The starting design is an antibody Fv that sits across the strands and neighbouring loops of a bacterial HicA family toxin, from a type II toxin-antitoxin system.

Target: MKRKDLIRELEQMGCILIRHGARHDWYQNPKTKVSQPVPRHGEIKETLARHIIKTLKGENPRGGSNVNEAGDEPR

Starting design: VH: QITLKESGPTLVKPTQTLTLTCTVSGFSLTDVDVNWIRQPPGKALEWLGVIFIKGNEVYNAAFMSRLTITKDNSKNQVVLTMNNMDPVDTATYYCARPLTEGEVILFGYWGQGTLVTVSS VL: DIQMTQSPSSLSASVGDRVTITCKASQDIDDNLAWYQQKPGKAPKLLIYDASTRATGVPDRFSGSGYGTDFTFTISSLQPEDIATYFCQQYQALPATFGQGTKLEIK

This is the structural model for those sequences.
Amino acid sequence: MKRKDLIRELEQMGCILIRHGARHDWYQNPKTKVSQPVPRHGEIKETLARHIIKTLKGENPRGGSNVNEAGDEPR
Amino acid sequence: QITLKESGPTLVKPTQTLTLTCTVSGFSLTDVDVNWIRQPPGKALEWLGVIFIKGNEVYNAAFMSRLTITKDNSKNQVVLTMNNMDPVDTATYYCARPLTEGEVILFGYWGQGTLVTVSS
Amino acid sequence: DIQMTQSPSSLSASVGDRVTITCKASQDIDDNLAWYQQKPGKAPKLLIYDASTRATGVPDRFSGSGYGTDFTFTISSLQPEDIATYFCQQYQALPATFGQGTKLEIK
Repeated sequence: MKRKDLIRELEQMGCILIRHGARHDWYQNPKTKVSQPVPRHGEIKETLARHIIKTLKGENPRGGSNVNEAGDEPR
Repeated sequence: QITLKESGPTLVKPTQTLTLTCTVSGFSLTDVDVNWIRQPPGKALEWLGVIFIKGNEVYNAAFMSRLTITKDNSKNQVVLTMNNMDPVDTATYYCARPLTEGEVILFGYWGQGTLVTVSS
Repeated sequence: DIQMTQSPSSLSASVGDRVTITCKASQDIDDNLAWYQQKPGKAPKLLIYDASTRATGVPDRFSGSGYGTDFTFTISSLQPEDIATYFCQQYQALPATFGQGTKLEIK
């Protein structure tokens, strides 16, 4: 996956850049506070890209800040 | 010389809140992110979270609901607060900084650690 | 989470022996792997980062290799001061995760 396409998808989900690291840019979903580092490579491996998207979409990490329905968590 | 040192209570009761202070020297908290990591006795290390140079925080999702990291740049202090302690939270708690300023979770420098025991 | 599995969990070797420890990631982490040494009652010490780069001041007998999911840490000639627990860490993705460690003893 092209890095620019991954970043576009993250920004469309409302994720924000929170830190410029040495080898990674750190993105966070501000609603859940879940974050992931994104490498600065022009091409991101598909397994990593899917992992970043999945976790930043707010798929059910324990301890997320979701205040919606009691007893029902997104996946 | 770069140093980190953890301080705080060594014994807490279940349900109490743990507060630990990491005091740093040899670098500025405006230049370097600081992490908290713990090691339960005989078990693997667990990353808890990081506070970035600009003061925003990132937590391990497993601890996010009861964990807060703050800092005071002028006092060279980073503070870990962990609510609702349980005996399974008994561990040695470390603060650590990256090997270089731009690396966040590659831990080049560690404090000596402080053992926190959670028991009745 | 990316799980890190080390082998063996403990190891006994003689001074001068070649020691090999392996670490396997549950998914591809490229070369985003570090090795630490932890002596009893002490904080961890970074030995190897980026899978194969020795940290400053680390003796040449320590080396690392690997890419993707399978990683190896080697002590080429074991010294008495190398008694410690050794463990790997991935830093490809959050949370940062650690292997359970390998306890190395001299005998």

Numbering runs sequentially along each chain rather than following an antibody scheme, and binder residues are marked VH or VL. Nonpolar side chains from both chains gather around target Trp26, while acidic ones form salt bridges with target Arg19, Arg23 and Lys45. All structures and effects described here come from a structure prediction model, not from binding measurements. Each variant is made from and compared with the working design, the best one so far.

## Variant 1

Problem: VH Ile105, in CDR-H3, rests against target Trp26. What happens when VH p.Ile105Phe offers it an aromatic partner?

Solution: The mutation is predicted to be harmful and is dropped. No reliable pose emerges, so the reason is uncertain, but a rigid ring may not fit where isoleucine does.

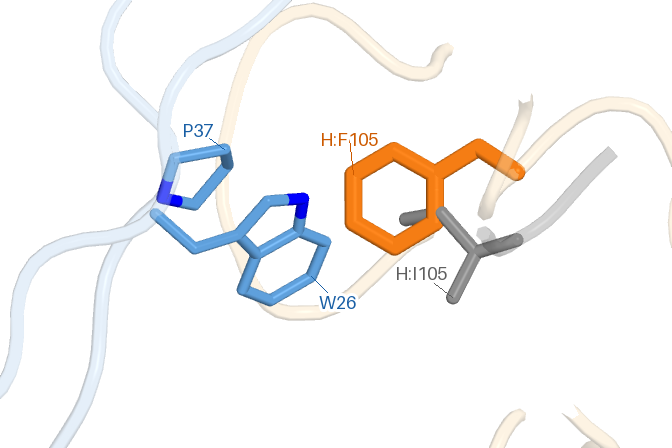
VH p.Ile105Phe is shown near target Trp26 and Pro37, with the old side chain gray, the new one orange and target residues blue. Only one of the repeated predictions is pictured each time, with dashes for its possible hydrogen bonds; some don't hold up in repeat predictions, and the text doesn't count them.

## Variant 2

Problem: VH Glu103, in CDR-H3, forms a salt bridge with target Arg23. How does the nonpolar replacement VH p.Glu103Leu fare?

Solution: The modelled interaction gets much weaker, so glutamate stays. The binder cannot be placed with confidence; losing a negative charge near the arginine is a plausible cause.

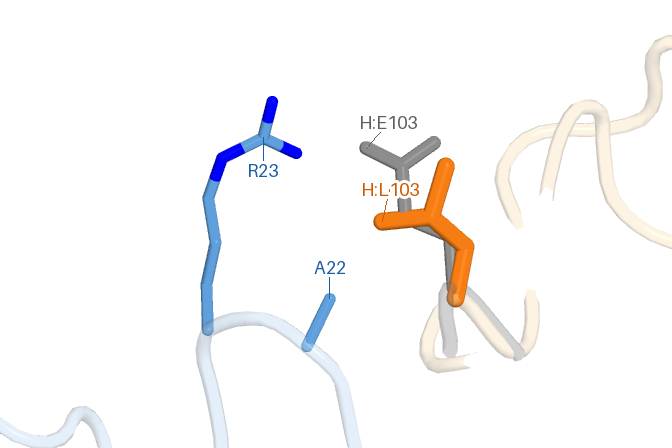
VH p.Glu103Leu is overlaid on the earlier pose beside target Ala22 and Arg23.

## Variant 3

Problem: VH Asp33 in CDR-H1 pairs with target Arg19, and VL Asp50 in CDR-L2 with target Arg23. What follows from VH p.Asp33Gly / VL p.Asp50Gly?

Solution: The pair is predicted to be very harmful and is discarded. The pose is uncertain. Glycine cannot form either salt bridge and may also loosen the loops, though each mutation's share is unknown.

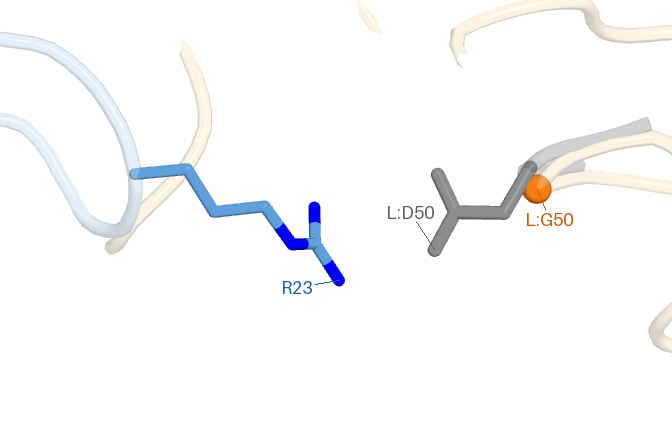
VL p.Asp50Gly is overlaid on the earlier pose beside target Arg23.

## Variant 4

Problem: VH Phe52, in CDR-H2, lies against target Ile18, Arg19 and Trp26. What does the smaller side chain of VH p.Phe52Leu do?

Solution: The modelled interaction gets stronger, and this becomes the working design. Leucine still touches target Ile18 and Arg19 but leaves Trp26, which VH Val58 now reaches. VL Gln92 gains a hydrogen bond to target His24, VH Asn56 trades its bond to the backbone of target Ile18 for packing, and VH Met64 leaves target Lys33. Removing the ring probably lets the neighbours settle more comfortably.

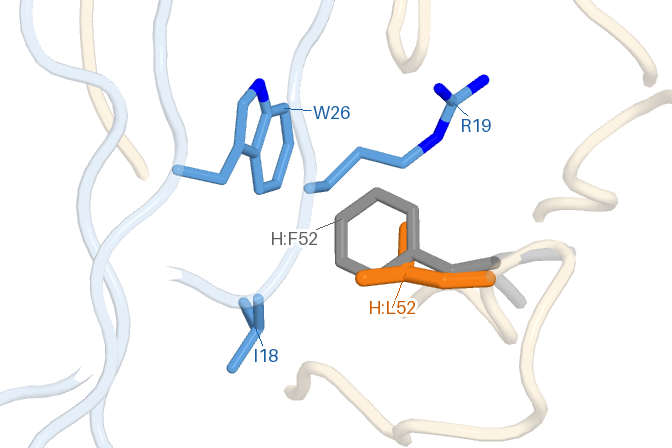
VH p.Phe52Leu is shown with target Ile18, Arg19 and Trp26.

## Variant 5

Problem: VL Gln27 in CDR-L1 grazes target Thr47, Leu48 and His51. VL Leu94 in CDR-L3 covers target Trp26, Ser35, Gln36 and Pro37, its backbone hydrogen bonding to that glutamine. What comes of VL p.Gln27His / VL p.Leu94His?

Solution: A much weaker modelled interaction rules the pair out. VL His27 has no consistent contact, while VL His94 keeps leucine's contacts and adds hydrogen bonds to target Ser35. However, VH Leu52, Asn56 and Glu103 lose their packing on target Arg19, Ile18 and Ala22, respectively. The local gain may come at the price of displacing VH.

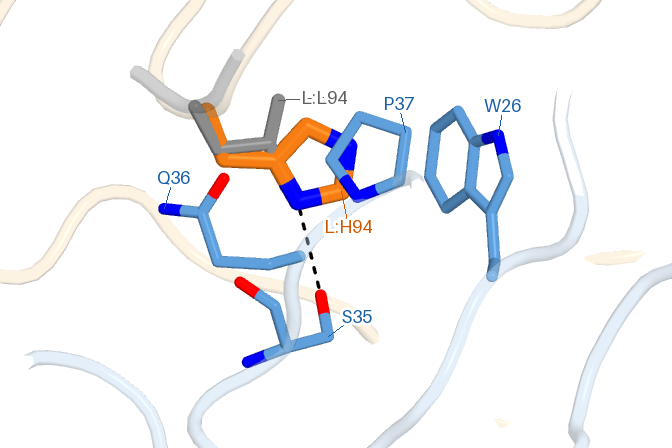
VL p.Leu94His is shown with target Trp26, Ser35, Gln36 and Pro37.

## Variant 6

Problem: VH Gly102, in CDR-H3, shares a backbone hydrogen bond with target Ala22, and VL Leu94 spans target Trp26 and Ser35 to Pro37. How does VH p.Gly102Asp / VL p.Leu94Ala compare?

Solution: The combination is predicted to be harmless but no real gain, so it is not kept. VH Asp102 retains the bond and packs against target Ala22 in place of VH Glu103. VL Ala94 keeps only the contact with target Trp26 and the backbone bond to target Gln36. Those may be the ones that matter, or the mutations may offset each other.

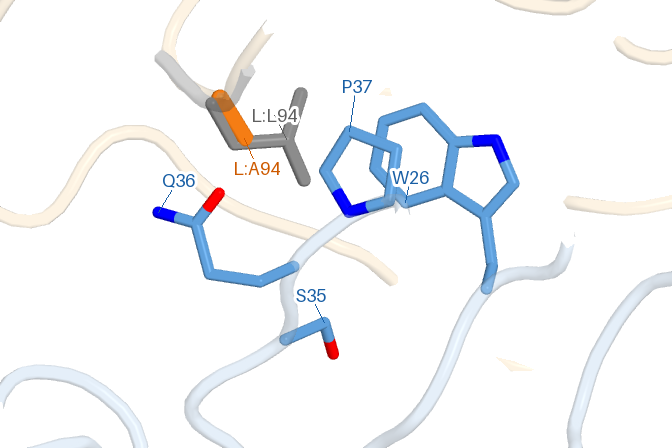
VL p.Leu94Ala is shown with target Trp26, Ser35, Gln36 and Pro37.

## Variant 7

Problem: In the working design, VH Glu103 leans on target Ala22, and VL Tyr91 in CDR-L3 brushes target Arg23 and His24. What is the effect of VH p.Glu103Met / VL p.Tyr91Gln?

Solution: The modelled interaction gets far weaker, and neither mutation stays. There is no dependable pose to inspect. As in variant 2, lost negative charge may matter, but so may the missing tyrosine ring.

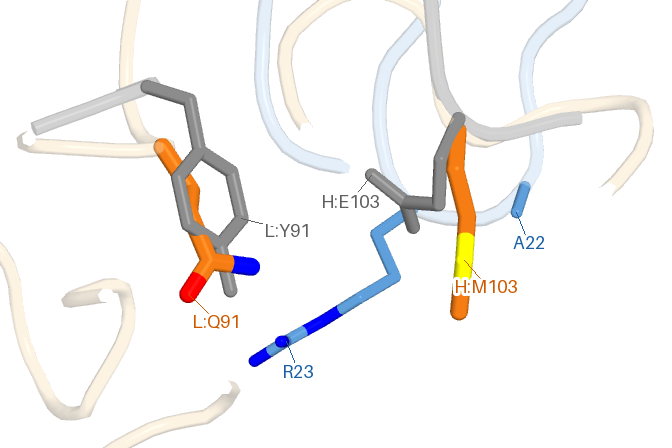
VH p.Glu103Met / VL p.Tyr91Gln is overlaid on the earlier pose beside target Ala22 and Arg23.

## Variant 8

Problem: VH Asn56, in CDR-H2, touches target Ile18, and VL Asp50 pairs with target Arg23. What does VH p.Asn56Ile / VL p.Asp50Glu bring?

Solution: The pair is predicted to be helpful, and both join the working design. VH Ile56 gives target Ile18 a nonpolar partner, while the longer VL Glu50 keeps the salt bridge and also packs against target Arg23. Either could account for the gain.

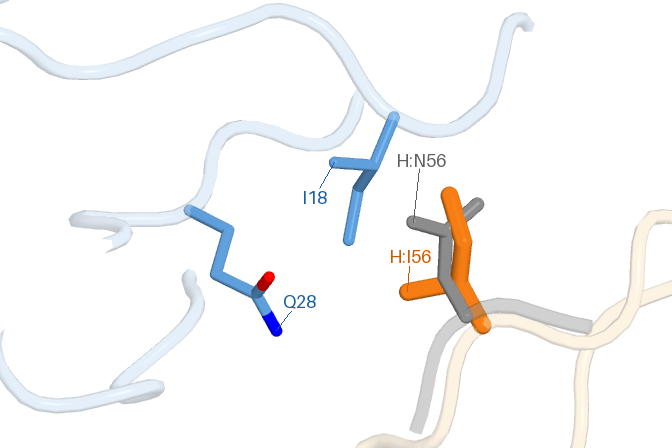
VH p.Asn56Ile is shown with target Ile18 and Gln28.

## Variant 9

Problem: VH Ile105 still rests on target Trp26. How does VH p.Ile105Phe behave in the updated working design?

Solution: Here it is predicted to be very harmful, and isoleucine stays. The ring does contact target Trp26, but the backbone of VH Glu57 loses its hydrogen bond to target Gln28. Both attempts suggest that extra bulk here disturbs the wider fit.

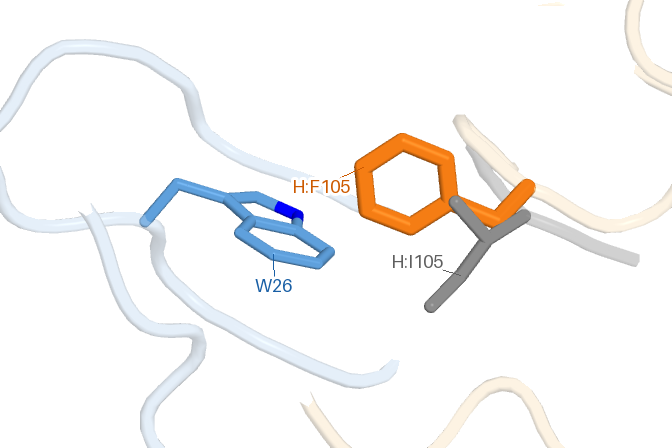
VH p.Ile105Phe is shown with target Trp26.

## Variant 10

Problem: VL Asp31, in CDR-L1, now forms a salt bridge with target Arg23. What happens when VL p.Asp31Asn keeps the shape and removes the charge?

Solution: The modelled interaction gets weaker, so aspartate is retained. VL Asn31 and its neighbour VL Asn32 both hydrogen bond to the arginine, but neutral partners apparently cannot replace the attraction of opposite charges.

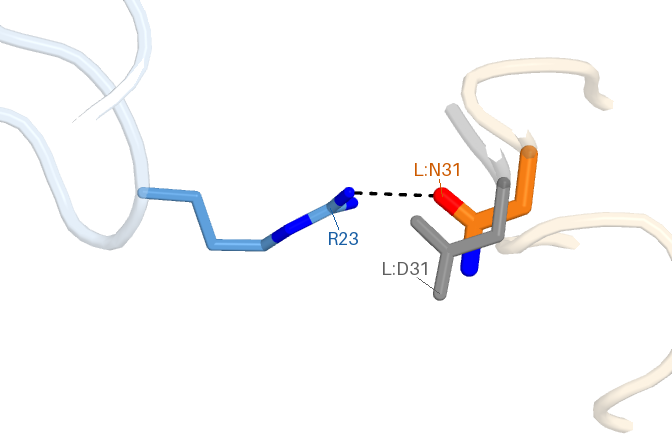
VL p.Asp31Asn is shown with target Arg23.

## Variant 11

Problem: VH Leu52 contacts target Ile18 and Arg19, while VL Leu94 covers target Trp26 and Ser35 to Pro37. How does VH p.Leu52Ile / VL p.Leu94Trp fare?

Solution: Predicted to be very harmful, the pair is set aside. No trustworthy pose results. Tryptophan may be too large for its site, although moving the branch closer to the backbone at VH position 52 could also contribute.

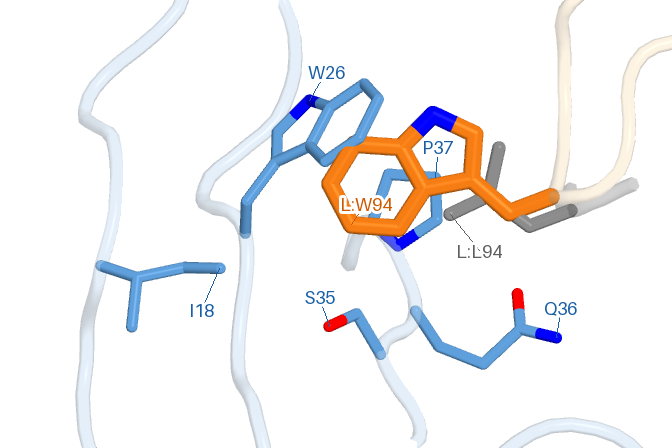
VL p.Leu94Trp is overlaid on the earlier pose beside target Ile18, Trp26, Ser35, Gln36 and Pro37.

## Variant 12

Problem: VH Val58, in CDR-H2, sits against target Trp26 and Ser35. What does the extra carbon of VH p.Val58Leu do?

Solution: It makes the modelled interaction much weaker, and valine stays. With the pose unresolved, one can only infer that this spot suits a compact side chain branched near the backbone.

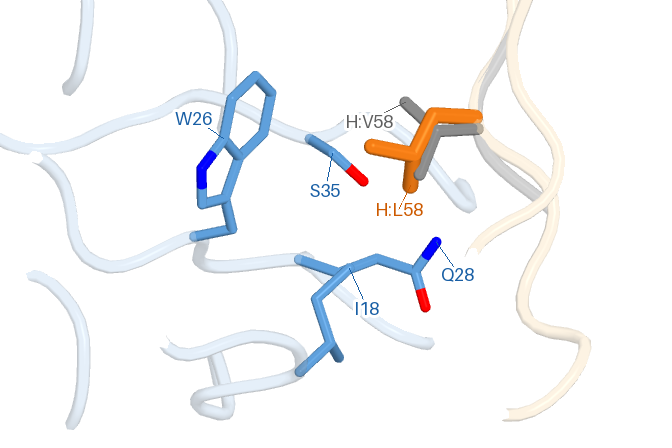
VH p.Val58Leu is shown with target Ile18, Trp26, Gln28 and Ser35.

## Variant 13

Problem: With VH Val58 on target Trp26 and Ser35, and VL Tyr91 skimming target Arg23 and His24, what follows from VH p.Val58Met / VL p.Tyr91Asn?

Solution: The variant is predicted to be harmful and is dropped. VH Met58 keeps valine's contacts and reaches target Ile18, VL Asn91 only grazes target His24, and VL Leu94 loses packing on target Gln36 and Pro37. Flexible methionine may fit more easily than leucine, but the second mutation clouds the comparison.

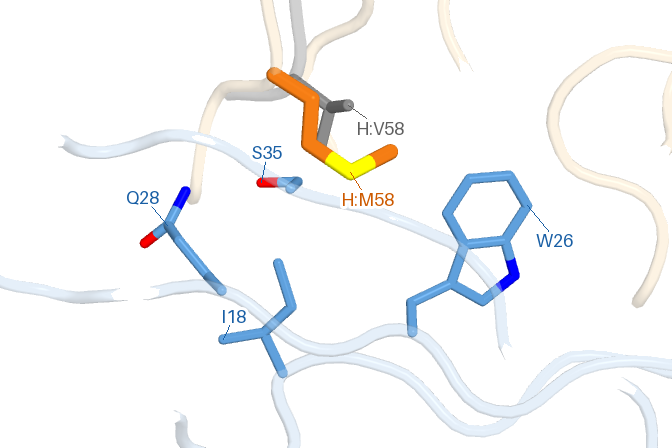
VH p.Val58Met is shown with target Ile18, Trp26, Gln28 and Ser35.

## Variant 14

Problem: VL Ala93, in CDR-L3, lightly touches target Gln36, Pro37, Leu48 and His51. What is the effect of VL p.Ala93Leu?

Solution: The modelled interaction gets stronger, and leucine enters the working design. It packs against Leu48, His51 and Ile52 on the target's helix, while VL Gln27 gains a hydrogen bond to target His51. It probably fills a largely nonpolar space that alanine leaves open.

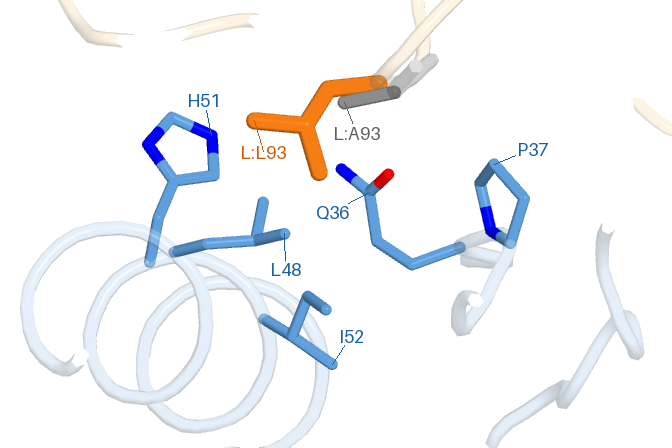
VL p.Ala93Leu is shown with target Gln36, Pro37, Leu48, His51 and Ile52.

## Variant 15

Problem: VL Leu93 lies on target Leu48, His51 and Ile52. How does VL p.Leu93Asn, similar in size but polar, compare?

Solution: The mutation is predicted to be very harmful, so leucine remains. Asparagine makes only the glancing contacts that alanine does, suggesting that this site rewards nonpolar surface rather than size alone.

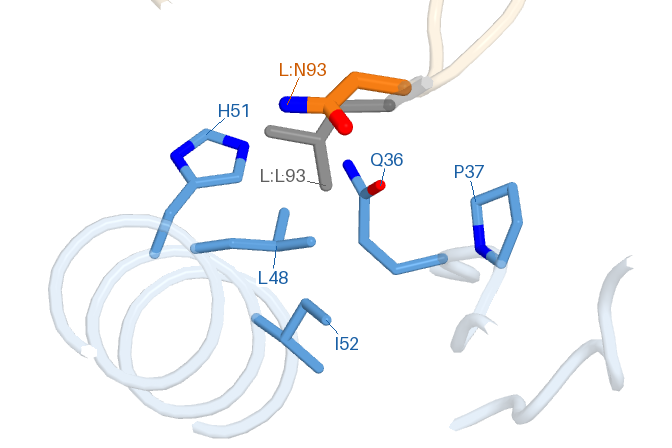
VL p.Leu93Asn is shown with target Gln36, Pro37, Leu48, His51 and Ile52.

## Variant 16

Problem: VH Ile56 rests against target Ile18. What happens with the smaller, more polar VH p.Ile56Thr?

Solution: The modelled interaction is essentially unchanged, and the working design keeps isoleucine. Threonine makes the same contact. This tolerance hints that VL Glu50 contributes to the gain in variant 8, though it is never tested alone.

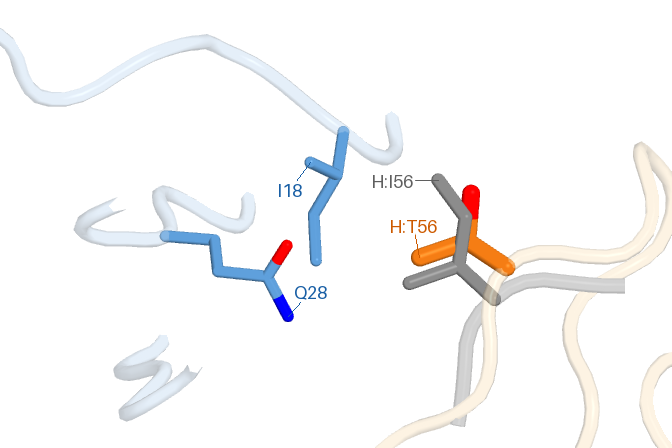
VH p.Ile56Thr is shown with target Ile18 and Gln28.

## What the predictions favor

The best design is variant 14, carrying VH p.Phe52Leu / VH p.Asn56Ile / VL p.Asp50Glu / VL p.Ala93Leu. Its interface is confidently predicted, and its modelled interaction is far stronger than that of the starting design.

Final design: VH: QITLKESGPTLVKPTQTLTLTCTVSGFSLTDVDVNWIRQPPGKALEWLGVILIKGIEVYNAAFMSRLTITKDNSKNQVVLTMNNMDPVDTATYYCARPLTEGEVILFGYWGQGTLVTVSS VL: DIQMTQSPSSLSASVGDRVTITCKASQDIDDNLAWYQQKPGKAPKLLIYEASTRATGVPDRFSGSGYGTDFTFTISSLQPEDIATYFCQQYQLLPATFGQGTKLEIK

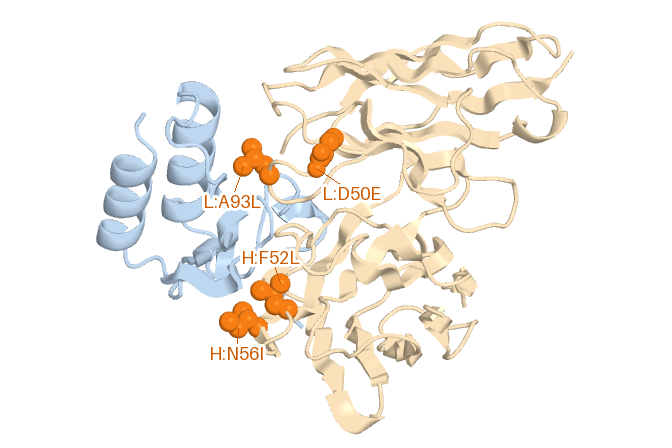
The final complex is shown with the target pale blue, the binder pale orange and side chains that differ from the start as orange spheres.

The predictions favor acidic partners for the target's basic residues: VH Asp33 for Arg19, and VL Asp31 and Glu50 for Arg23, with VH Glu103 close by. VL Asp28 and Asp30 pair with target Lys45, though neither is varied.

Around target Ile18 and Trp26, they favor modest aliphatic side chains: VH Leu52, Val58 and Ile105, and VL Leu94, where alanine is also tolerated in a paired variant. VH position 56 accepts isoleucine or threonine. Against the target's helix, they favor a nonpolar side chain with leucine's reach at VL position 93.

They argue against removing the acids near the target's arginines, placing a polar residue like asparagine at VL position 93, and adding bulk around target Trp26, even when the larger side chain makes new contacts of its own.